# Designing a minibinder for a DUF86 protein

The target is a DUF86 domain-containing protein from Eubacteriales.

Target sequence: MKKYIDIIRKTLDLADTCLQGLEHVKTCINKGRFEDGLIMLHDSVQGYYHMEKALVPVLAKLPDNGMSPLSEALRNALDAVISIQERGERAKVLELMQFSVVPAYKKWHTELNRCLRPYVAS

Starting binder sequence: MPEKARITLARLKFKIAIIRLNIDDEEEEEKLIREALLRALEYLPSGGNPELVERLRRAVDEGGDVEELERLFEELYRSV

A model of the two together, with the target as the first chain:
Amino acid sequence: MKKYIDIIRKTLDLADTCLQGLEHVKTCINKGRFEDGLIMLHDSVQGYYHMEKALVPVLAKLPDNGMSPLSEALRNALDAVISIQERGERAKVLELMQFSVVPAYKKWHTELNRCLRPYVAS
Amino acid sequence: MPEKARITLARLKFKIAIIRLNIDDEEEEEKLIREALLRALEYLPSGGNPELVERLRRAVDEGGDVEELERLFEELYRSV
Repeated sequence: MKKYIDIIRKTLDLADTCLQGLEHVKTCINKGRFEDGLIMLHDSVQGYYHMEKALVPVLAKLPDNGMSPLSEALRNALDAVISIQERGERAKVLELMQFSVVPAYKKWHTELNRCLRPYVAS
Repeated sequence: MPEKARITLARLKFKIAIIRLNIDDEEEEEKLIREALLRALEYLPSGGNPELVERLRRAVDEGGDVEELERLFEELYRSV
């Protein structure tokens, strides 16, 4: 695990940033700034996939945890909101962000912190 | 106007965080972060914190150390 400390720290920082990004998406859409919201959504989805890739070797070394089903649920939520956005259904994008994407991300983020934060705490 | 600054800063924060996660070579990492900062500053004519924007712009123009540039960016990000 020691050789992954730097990746863990960087991933936890990006995970905090991604949560802020998803909240900004909701704010942008609520204010009628839909294009700005889509830009932030794109950045957040890319951030998540970068984290997912970086975490593959790290998660393989962890004891029993809830990351796999939480990652699957979050990926499903992200796929759904991307699909709805591509169809131009703006009100449904906000609904999915509020009731699916952000809650799934928070559950994933909470478990991620539980599993990984102890390795980088001083 | 503050909303445009927030979005630009949020996008820059994502870009920097992704660069740091994916780029192992320190020289290339610093080059990419500096380039991202330069581009973002072209689109920050006035944000919620013009003093910090100007300090960051001067630091970039003077060839400031990347760590100092990132500290100024984080201060600006939190202020907006």

All structures and binding outcomes here are computational estimates, and none has been measured.

## Step 1: position 4

Binder K4, in helix 1, has no stable contact with the target. What does the charge reversal K to E at position 4 do?

It is predicted to be tolerated, without gain, so the starting sequence remains the working design. E4 only grazes target R33, probably too lightly for their opposite charges to help.

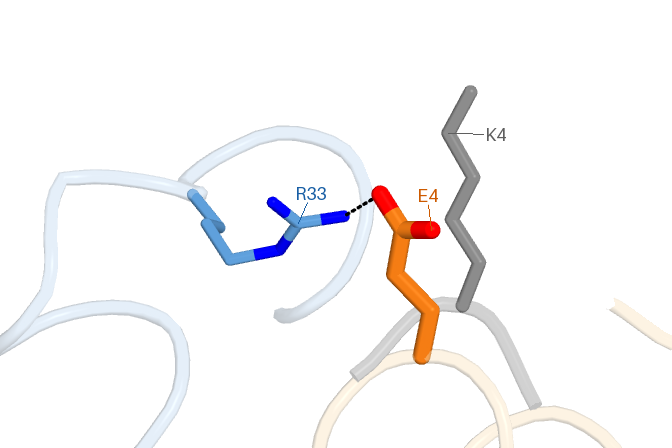
K to E at position 4, with the old side chain in gray, the new one in orange and target R33 in blue. Each close-up shows one of several predicted models, with close polar atoms joined by dashes; the text goes by what most predictions agree on, which may be fewer bonds.

## Step 2: positions 7 and 18

In helix 1, binder I7 rests against target C28 and D36, and binder I18 against target L14 and H50. How do I to G at position 7 and I to M at position 18 fare together?

The modelled interface deteriorates, and both are dropped. The variant cannot be placed reliably on the target. Removing one side chain and making another more flexible may loosen the fit in this setting.

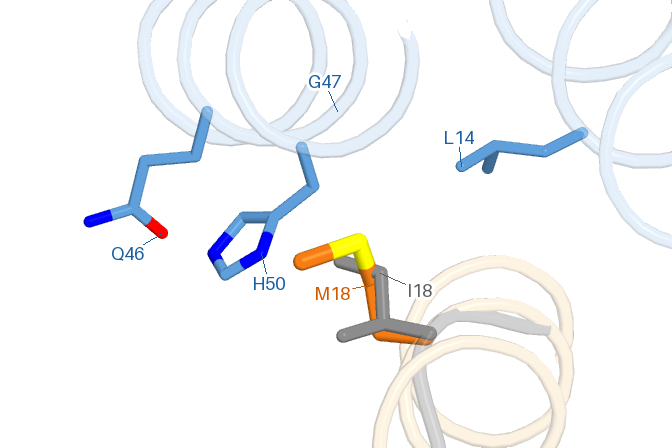
I to M at position 18, beside target L14, Q46, G47 and H50.

## Step 3: positions 48 and 70

Binder G48, in a loop, and E70, in helix 4, make no lasting target contact. Do G to V at position 48 and E to Q at position 70 matter?

Predicted binding is essentially unchanged, and the working design stays. Neither new residue engages the target, which likely explains the indifference.

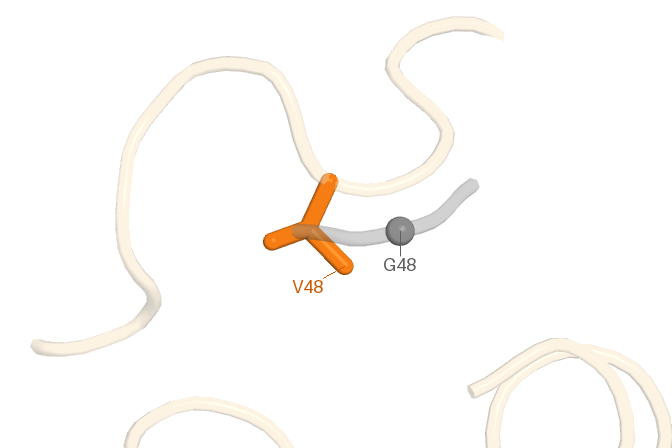
G to V at position 48, with the old binder laid onto the new pose and no target residue near enough to draw.

## Step 4: positions 18 and 20

Binder I18 touches target L14 and H50, while nearby binder R20 makes a backbone hydrogen bond to target K10. What follows from I to N at position 18 and R to D at position 20?

The pair is predicted to be severely damaging and is discarded. No trustworthy bound arrangement emerges. A polar group beside target L14 could be costly, but this step cannot separate the two mutations.

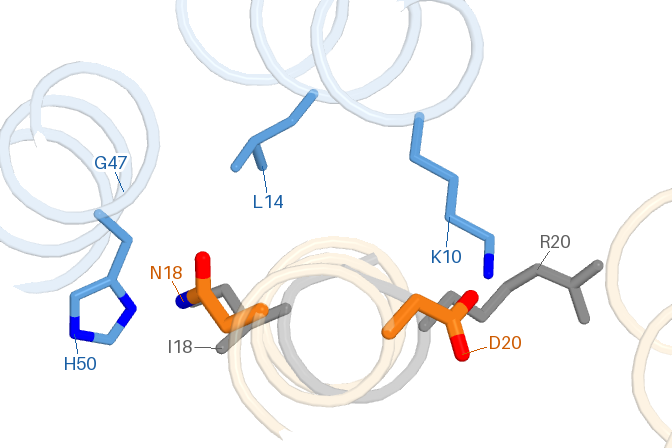
I to N at position 18 and R to D at position 20, with target K10, L14, G47 and H50.

## Step 5: position 18

What does I to N at position 18 do alone, replacing the isoleucine that lies against target L14 and H50?

The variant is predicted to bind far worse and is not kept. Its placement is again uncertain, but this mutation suffices for a large loss. Asparagine's amide needs hydrogen-bond partners, so the site probably prefers a nonpolar side chain.

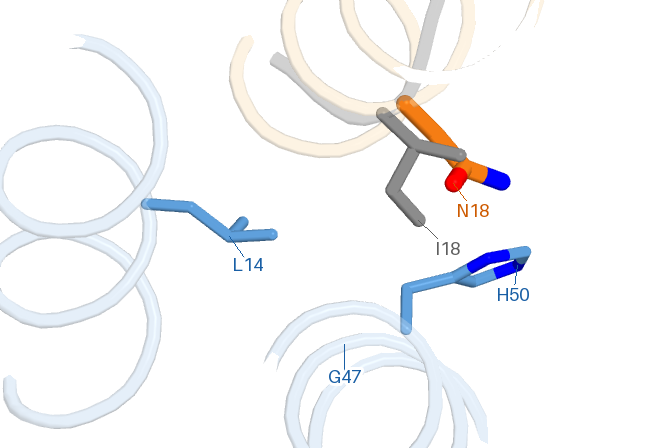
I to N at position 18, laid onto the earlier pose near target L14, G47 and H50.

## Step 6: positions 14 and 21

Binder F14, midway along helix 1, nestles among target L14, T17, C18, G21, M40, D43 and S44. Binder L21 meets target H50 and A54. What happens with F to W at position 14 and L to M at position 21?

The modelled interface deteriorates sharply, and neither mutation is retained. There is no dependable pose to inspect, though tryptophan's double ring may be too large for so enclosed a site.

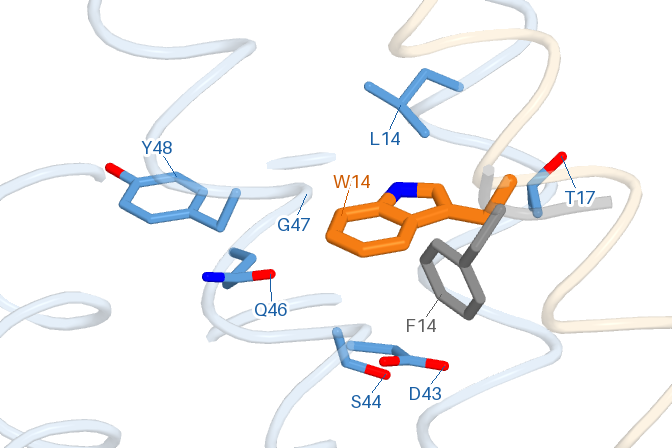
F to W at position 14, laid onto the earlier pose among target residues including L14, T17, D43 and S44.

## Step 7: positions 14 and 21

With binder F14 still in that pocket and L21 against target H50 and A54, what about F to I at position 14 and L to M at position 21?

This pair is predicted to be tolerated, but brings no advantage and is not adopted. Binder I14 touches target T17 and D43, and binder M21 reaches target I7, L14 and M51. Binder R11 adds packing against target M40 and D43, while binder I18 loses target L14. Since step 6 also contains M21, its loss points to the tryptophan.

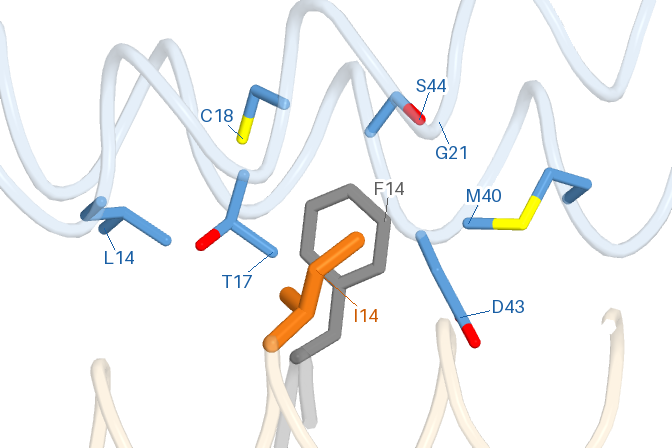
F to I at position 14, with target L14, T17, C18, G21, M40, D43 and S44.

## Step 8: positions 7, 11 and 77

Binder I7 contacts target C28 and D36. Binder R11, in helix 1, lies on target I39 and forms a salt bridge with D43. Binder Y77, in helix 4, leans on and hydrogen-bonds to target Q20. What comes of I to R at position 7, R to I at position 11 and Y to W at position 77?

Predicted binding is far worse, so all three are rejected. The complex cannot be modelled with confidence. Isoleucine cannot pair with target D43, a plausible cost, although added bulk at the other sites may contribute.

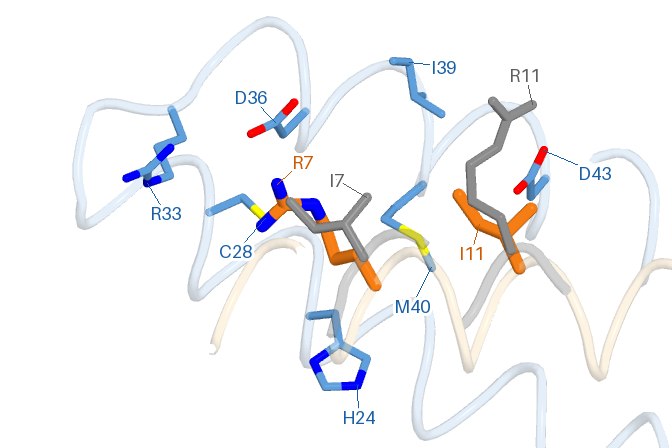
I to R at position 7 and R to I at position 11, laid onto the earlier pose near target C28, D36, I39 and D43.

## Step 9: positions 7, 11 and 17

Along helix 1, binder I7 meets target C28 and D36, binder R11 meets target I39 and D43, and binder A17 meets target L14. How do I to V at position 7, R to E at position 11 and A to H at position 17 fare?

They are predicted to be damaging and are set aside. Without a reliable pose, the reasons are tentative: glutamate could repel target D43, and histidine could crowd target L14.

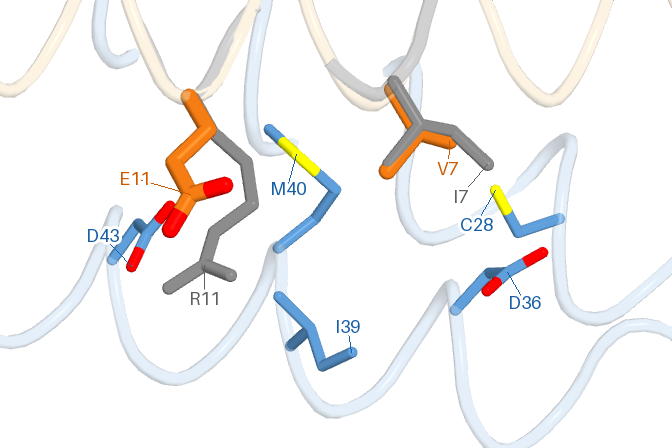
I to V at position 7 and R to E at position 11, laid onto the earlier pose beside target C28, D36, I39, M40 and D43.

## Step 10: position 77

Binder Y77 offers target Q20 both packing and a hydrogen bond. What is the effect of Y to R at position 77?

Predicted binding holds about level, and the working design keeps tyrosine. R77 merely brushes target Q20, while binder R11 gains packing against target D43. The tyrosine's contacts therefore seem dispensable here, at least with arginine in its place.

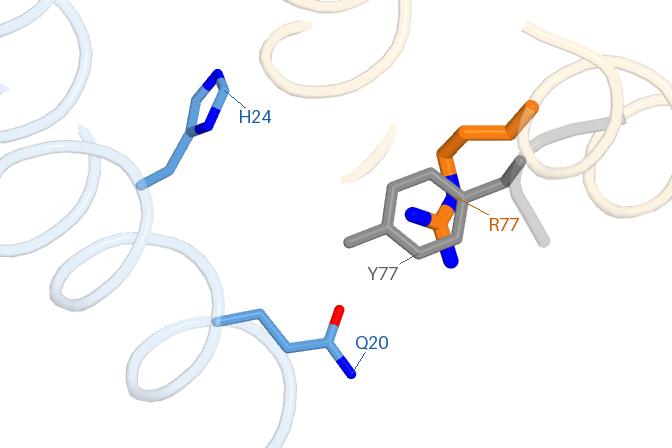
Y to R at position 77, near target Q20 and H24.

## Step 11: positions 3, 29 and 77

Binder E3, early in helix 1, forms a salt bridge with target K31 and rests against R33. Binder E29, in helix 2, grazes target K10, and binder Y77 bonds to target Q20. What results from E to K at position 3, E to S at position 29 and Y to F at position 77?

The modelled interface deteriorates, and none is carried forward. The variant's position on the target is uncertain. Lysine may be repelled by target K31 and R33, though phenylalanine also lacks tyrosine's hydrogen-bonding hydroxyl.

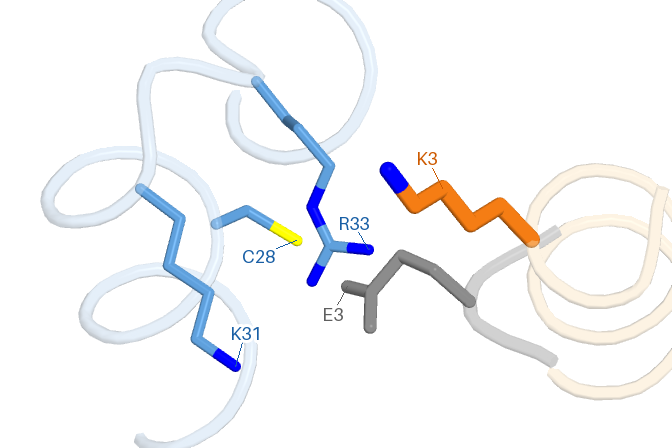
E to K at position 3, with target C28, K31 and R33.

## Step 12: positions 3 and 10

Binder E3 pairs with target K31 and touches R33, while binder A10, two turns along helix 1, contacts target M40. What do E to D at position 3 and A to I at position 10 do?

They are predicted to be advantageous, and both enter the working design. D3 forms salt bridges with target K31 and R33, and I10 spans target H24 and M40, although binder I18 loses target L14. Better charge pairing and fuller packing may both help, but their shares are unknown.

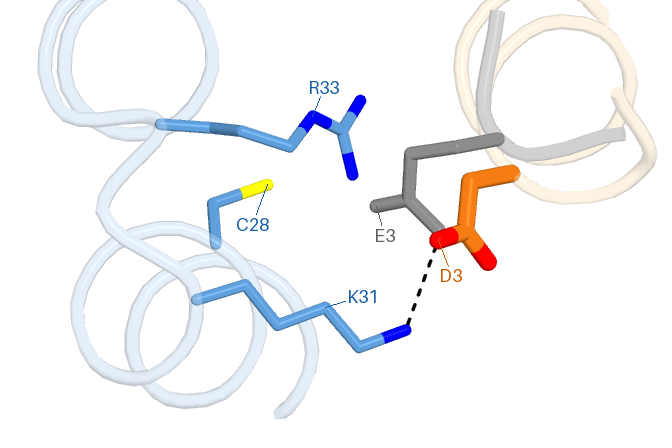
E to D at position 3, with target C28, K31 and R33.

## Step 13: positions 18, 36 and 49

Binder I18 now rests only on target H50. Binder A36, in helix 2, and N49, in a loop, have no regular target partner. How do I to M at position 18, A to K at position 36 and N to A at position 49 fare?

The variant is predicted to bind worse and is dropped. M18 still contacts target H50, binder I7 gains target C28, and binder K4 comes close to the likewise positive target R33. That repulsion might contribute, but the contacts do not clearly explain the loss.

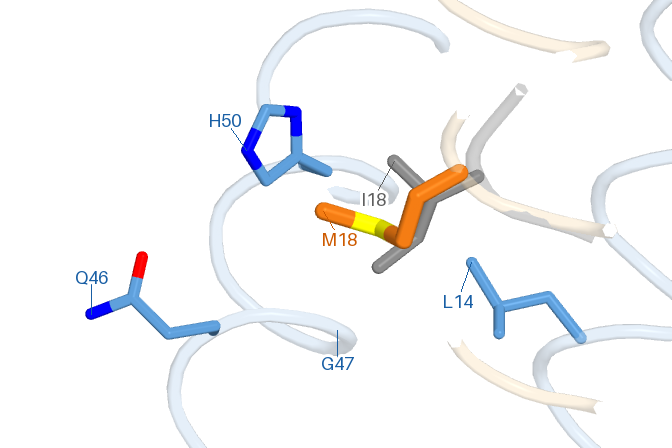
I to M at position 18, among target L14, Q46, G47 and H50.

## Step 14: positions 3 and 11

Binder D3 pairs with target K31 and R33, and binder R11 pairs with target D43 while lying on I39. What happens with D to P at position 3 and R to W at position 11?

The combination is predicted to be highly damaging, and the working design stands. No convincing pose is found. Neither replacement is charged, so losing the salt bridges at both sites is a likely cause.

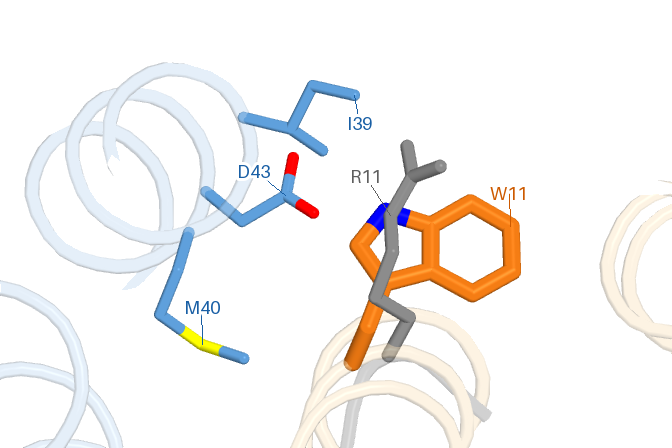
R to W at position 11, with target I39, M40 and D43.

## Step 15: positions 7, 14 and 18

Binder I7 now contacts target H24 and D36. Binder F14 sits among target L14, T17, C18, M40, D43 and S44, and binder I18 touches target H50. What comes of I to G at position 7, F to I at position 14 and I to M at position 18?

The modelled interface improves, and all three are adopted. G7 skims target H24 and M40, I14 fits against target L14, T17 and C18, and M18 reaches target L14, Q46 and H50. Binder I10 also gains target Q20, and binder R11 gains target M40.

G7 and M18 together are predicted to be damaging in step 2, so context appears to matter. Perhaps, with D3 and I10 present, smaller residues at 7 and 14 let the helix settle differently.

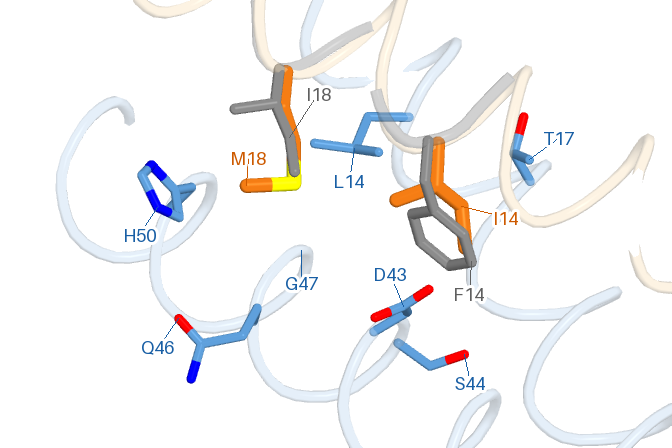
F to I at position 14 and I to M at position 18, with target residues including L14, T17, Q46 and H50.

## Step 16: positions 4, 20 and 77

Binder K4 now lies against target R33. Binder R20 and Y77 touch and hydrogen-bond to target K10 and Q20, respectively. What follows from K to R at position 4, R to D at position 20 and Y to D at position 77?

Predicted binding is much worse, and the mutations are discarded. D20 keeps touching target K10 and gains a salt bridge to it. However, R4 puts positive charge near target R33, D77 leaves target Q20, and binder K13 loses its salt bridge to target D13. These costs probably outweigh the new pairing.

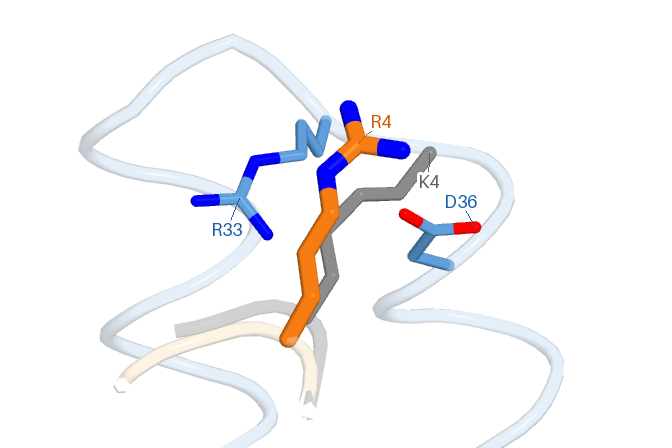
K to R at position 4, near target R33 and D36.

## Step 17: position 17

The methyl group of binder A17 sits against target L14. What does A to G at position 17 do?

The variant is predicted to bind better and becomes the working design. G17 hardly contacts target L14, but binder L21 gains packing against target K10. Glycine usually destabilizes a helix, yet here the missing methyl may allow a closer approach.

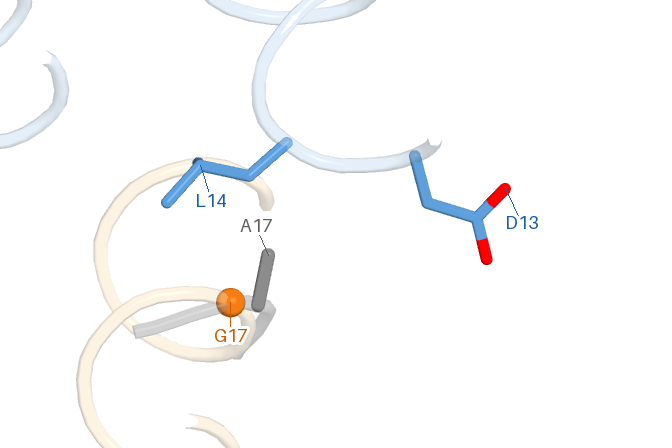
A to G at position 17, beside target D13 and L14.

## Step 18: positions 22, 33 and 36

Binder N22, late in helix 1, just brushes target H50, while binder I33 and A36, in helix 2, make no persistent target contact. What about N to T at position 22, I to L at position 33 and A to K at position 36?

They are predicted to be tolerated, without benefit, and are not kept. T22 settles against target H50, while L33 and K36 stay off the interface. Binder K15 gains a salt bridge with target D43, and binder L21 trades target K10 for H50. The gains and losses may cancel.

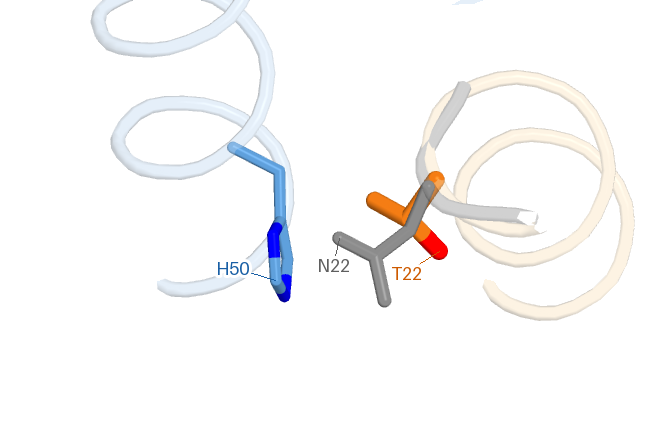
N to T at position 22, with target H50.

## The resulting design

The best design comes from step 17 and is predicted to bind far better than the start, with a confidently modelled interface. Its new residues, D3, G7, I10, I14, G17 and M18, all lie in helix 1.

Final binder sequence: MPDKARGTLIRLKIKIGMIRLNIDDEEEEEKLIREALLRALEYLPSGGNPELVERLRRAVDEGGDVEELERLFEELYRSV

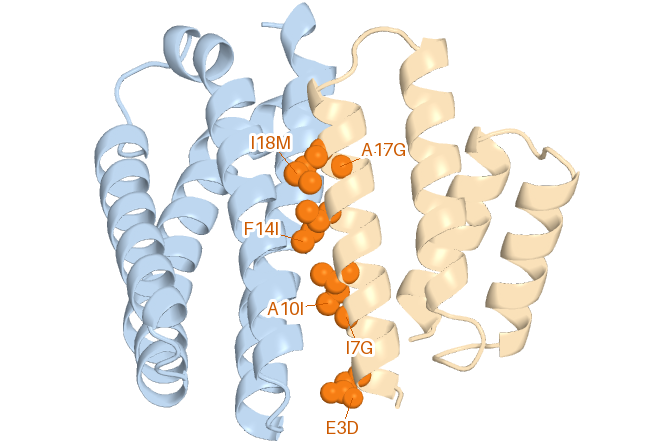
The whole final complex, with the target in pale blue, the binder in pale orange and side chains that differ from the start as orange spheres.

## What this target wants from a binder

The predictions favor a helix with a nonpolar face and well-placed charges. Binder I10 covers target Q20, H24 and M40, and binder I14 fits against target L14, T17, C18 and D43. Further along, binder M18 meets target Q46, G47 and H50, and binder L21 meets target K10, M51 and A54. Glycine is favored over alanine at 17, while G7, I14 and M18 show a benefit only as a group.

Around this core, the models favor an acidic residue at 3 for target K31 and R33, and arginine at 11 for target D43. Binder R20 hydrogen-bonds to target K10, and binder R6 and Y77 to target Q20, although arginine is tolerated at 77.

The predictions argue most clearly against asparagine at 18 and tryptophan at 14. Combined mutations also suggest avoiding loss or reversal of the charges at 3 and 11, bulk at 17, and positive charge pressed close to target R33.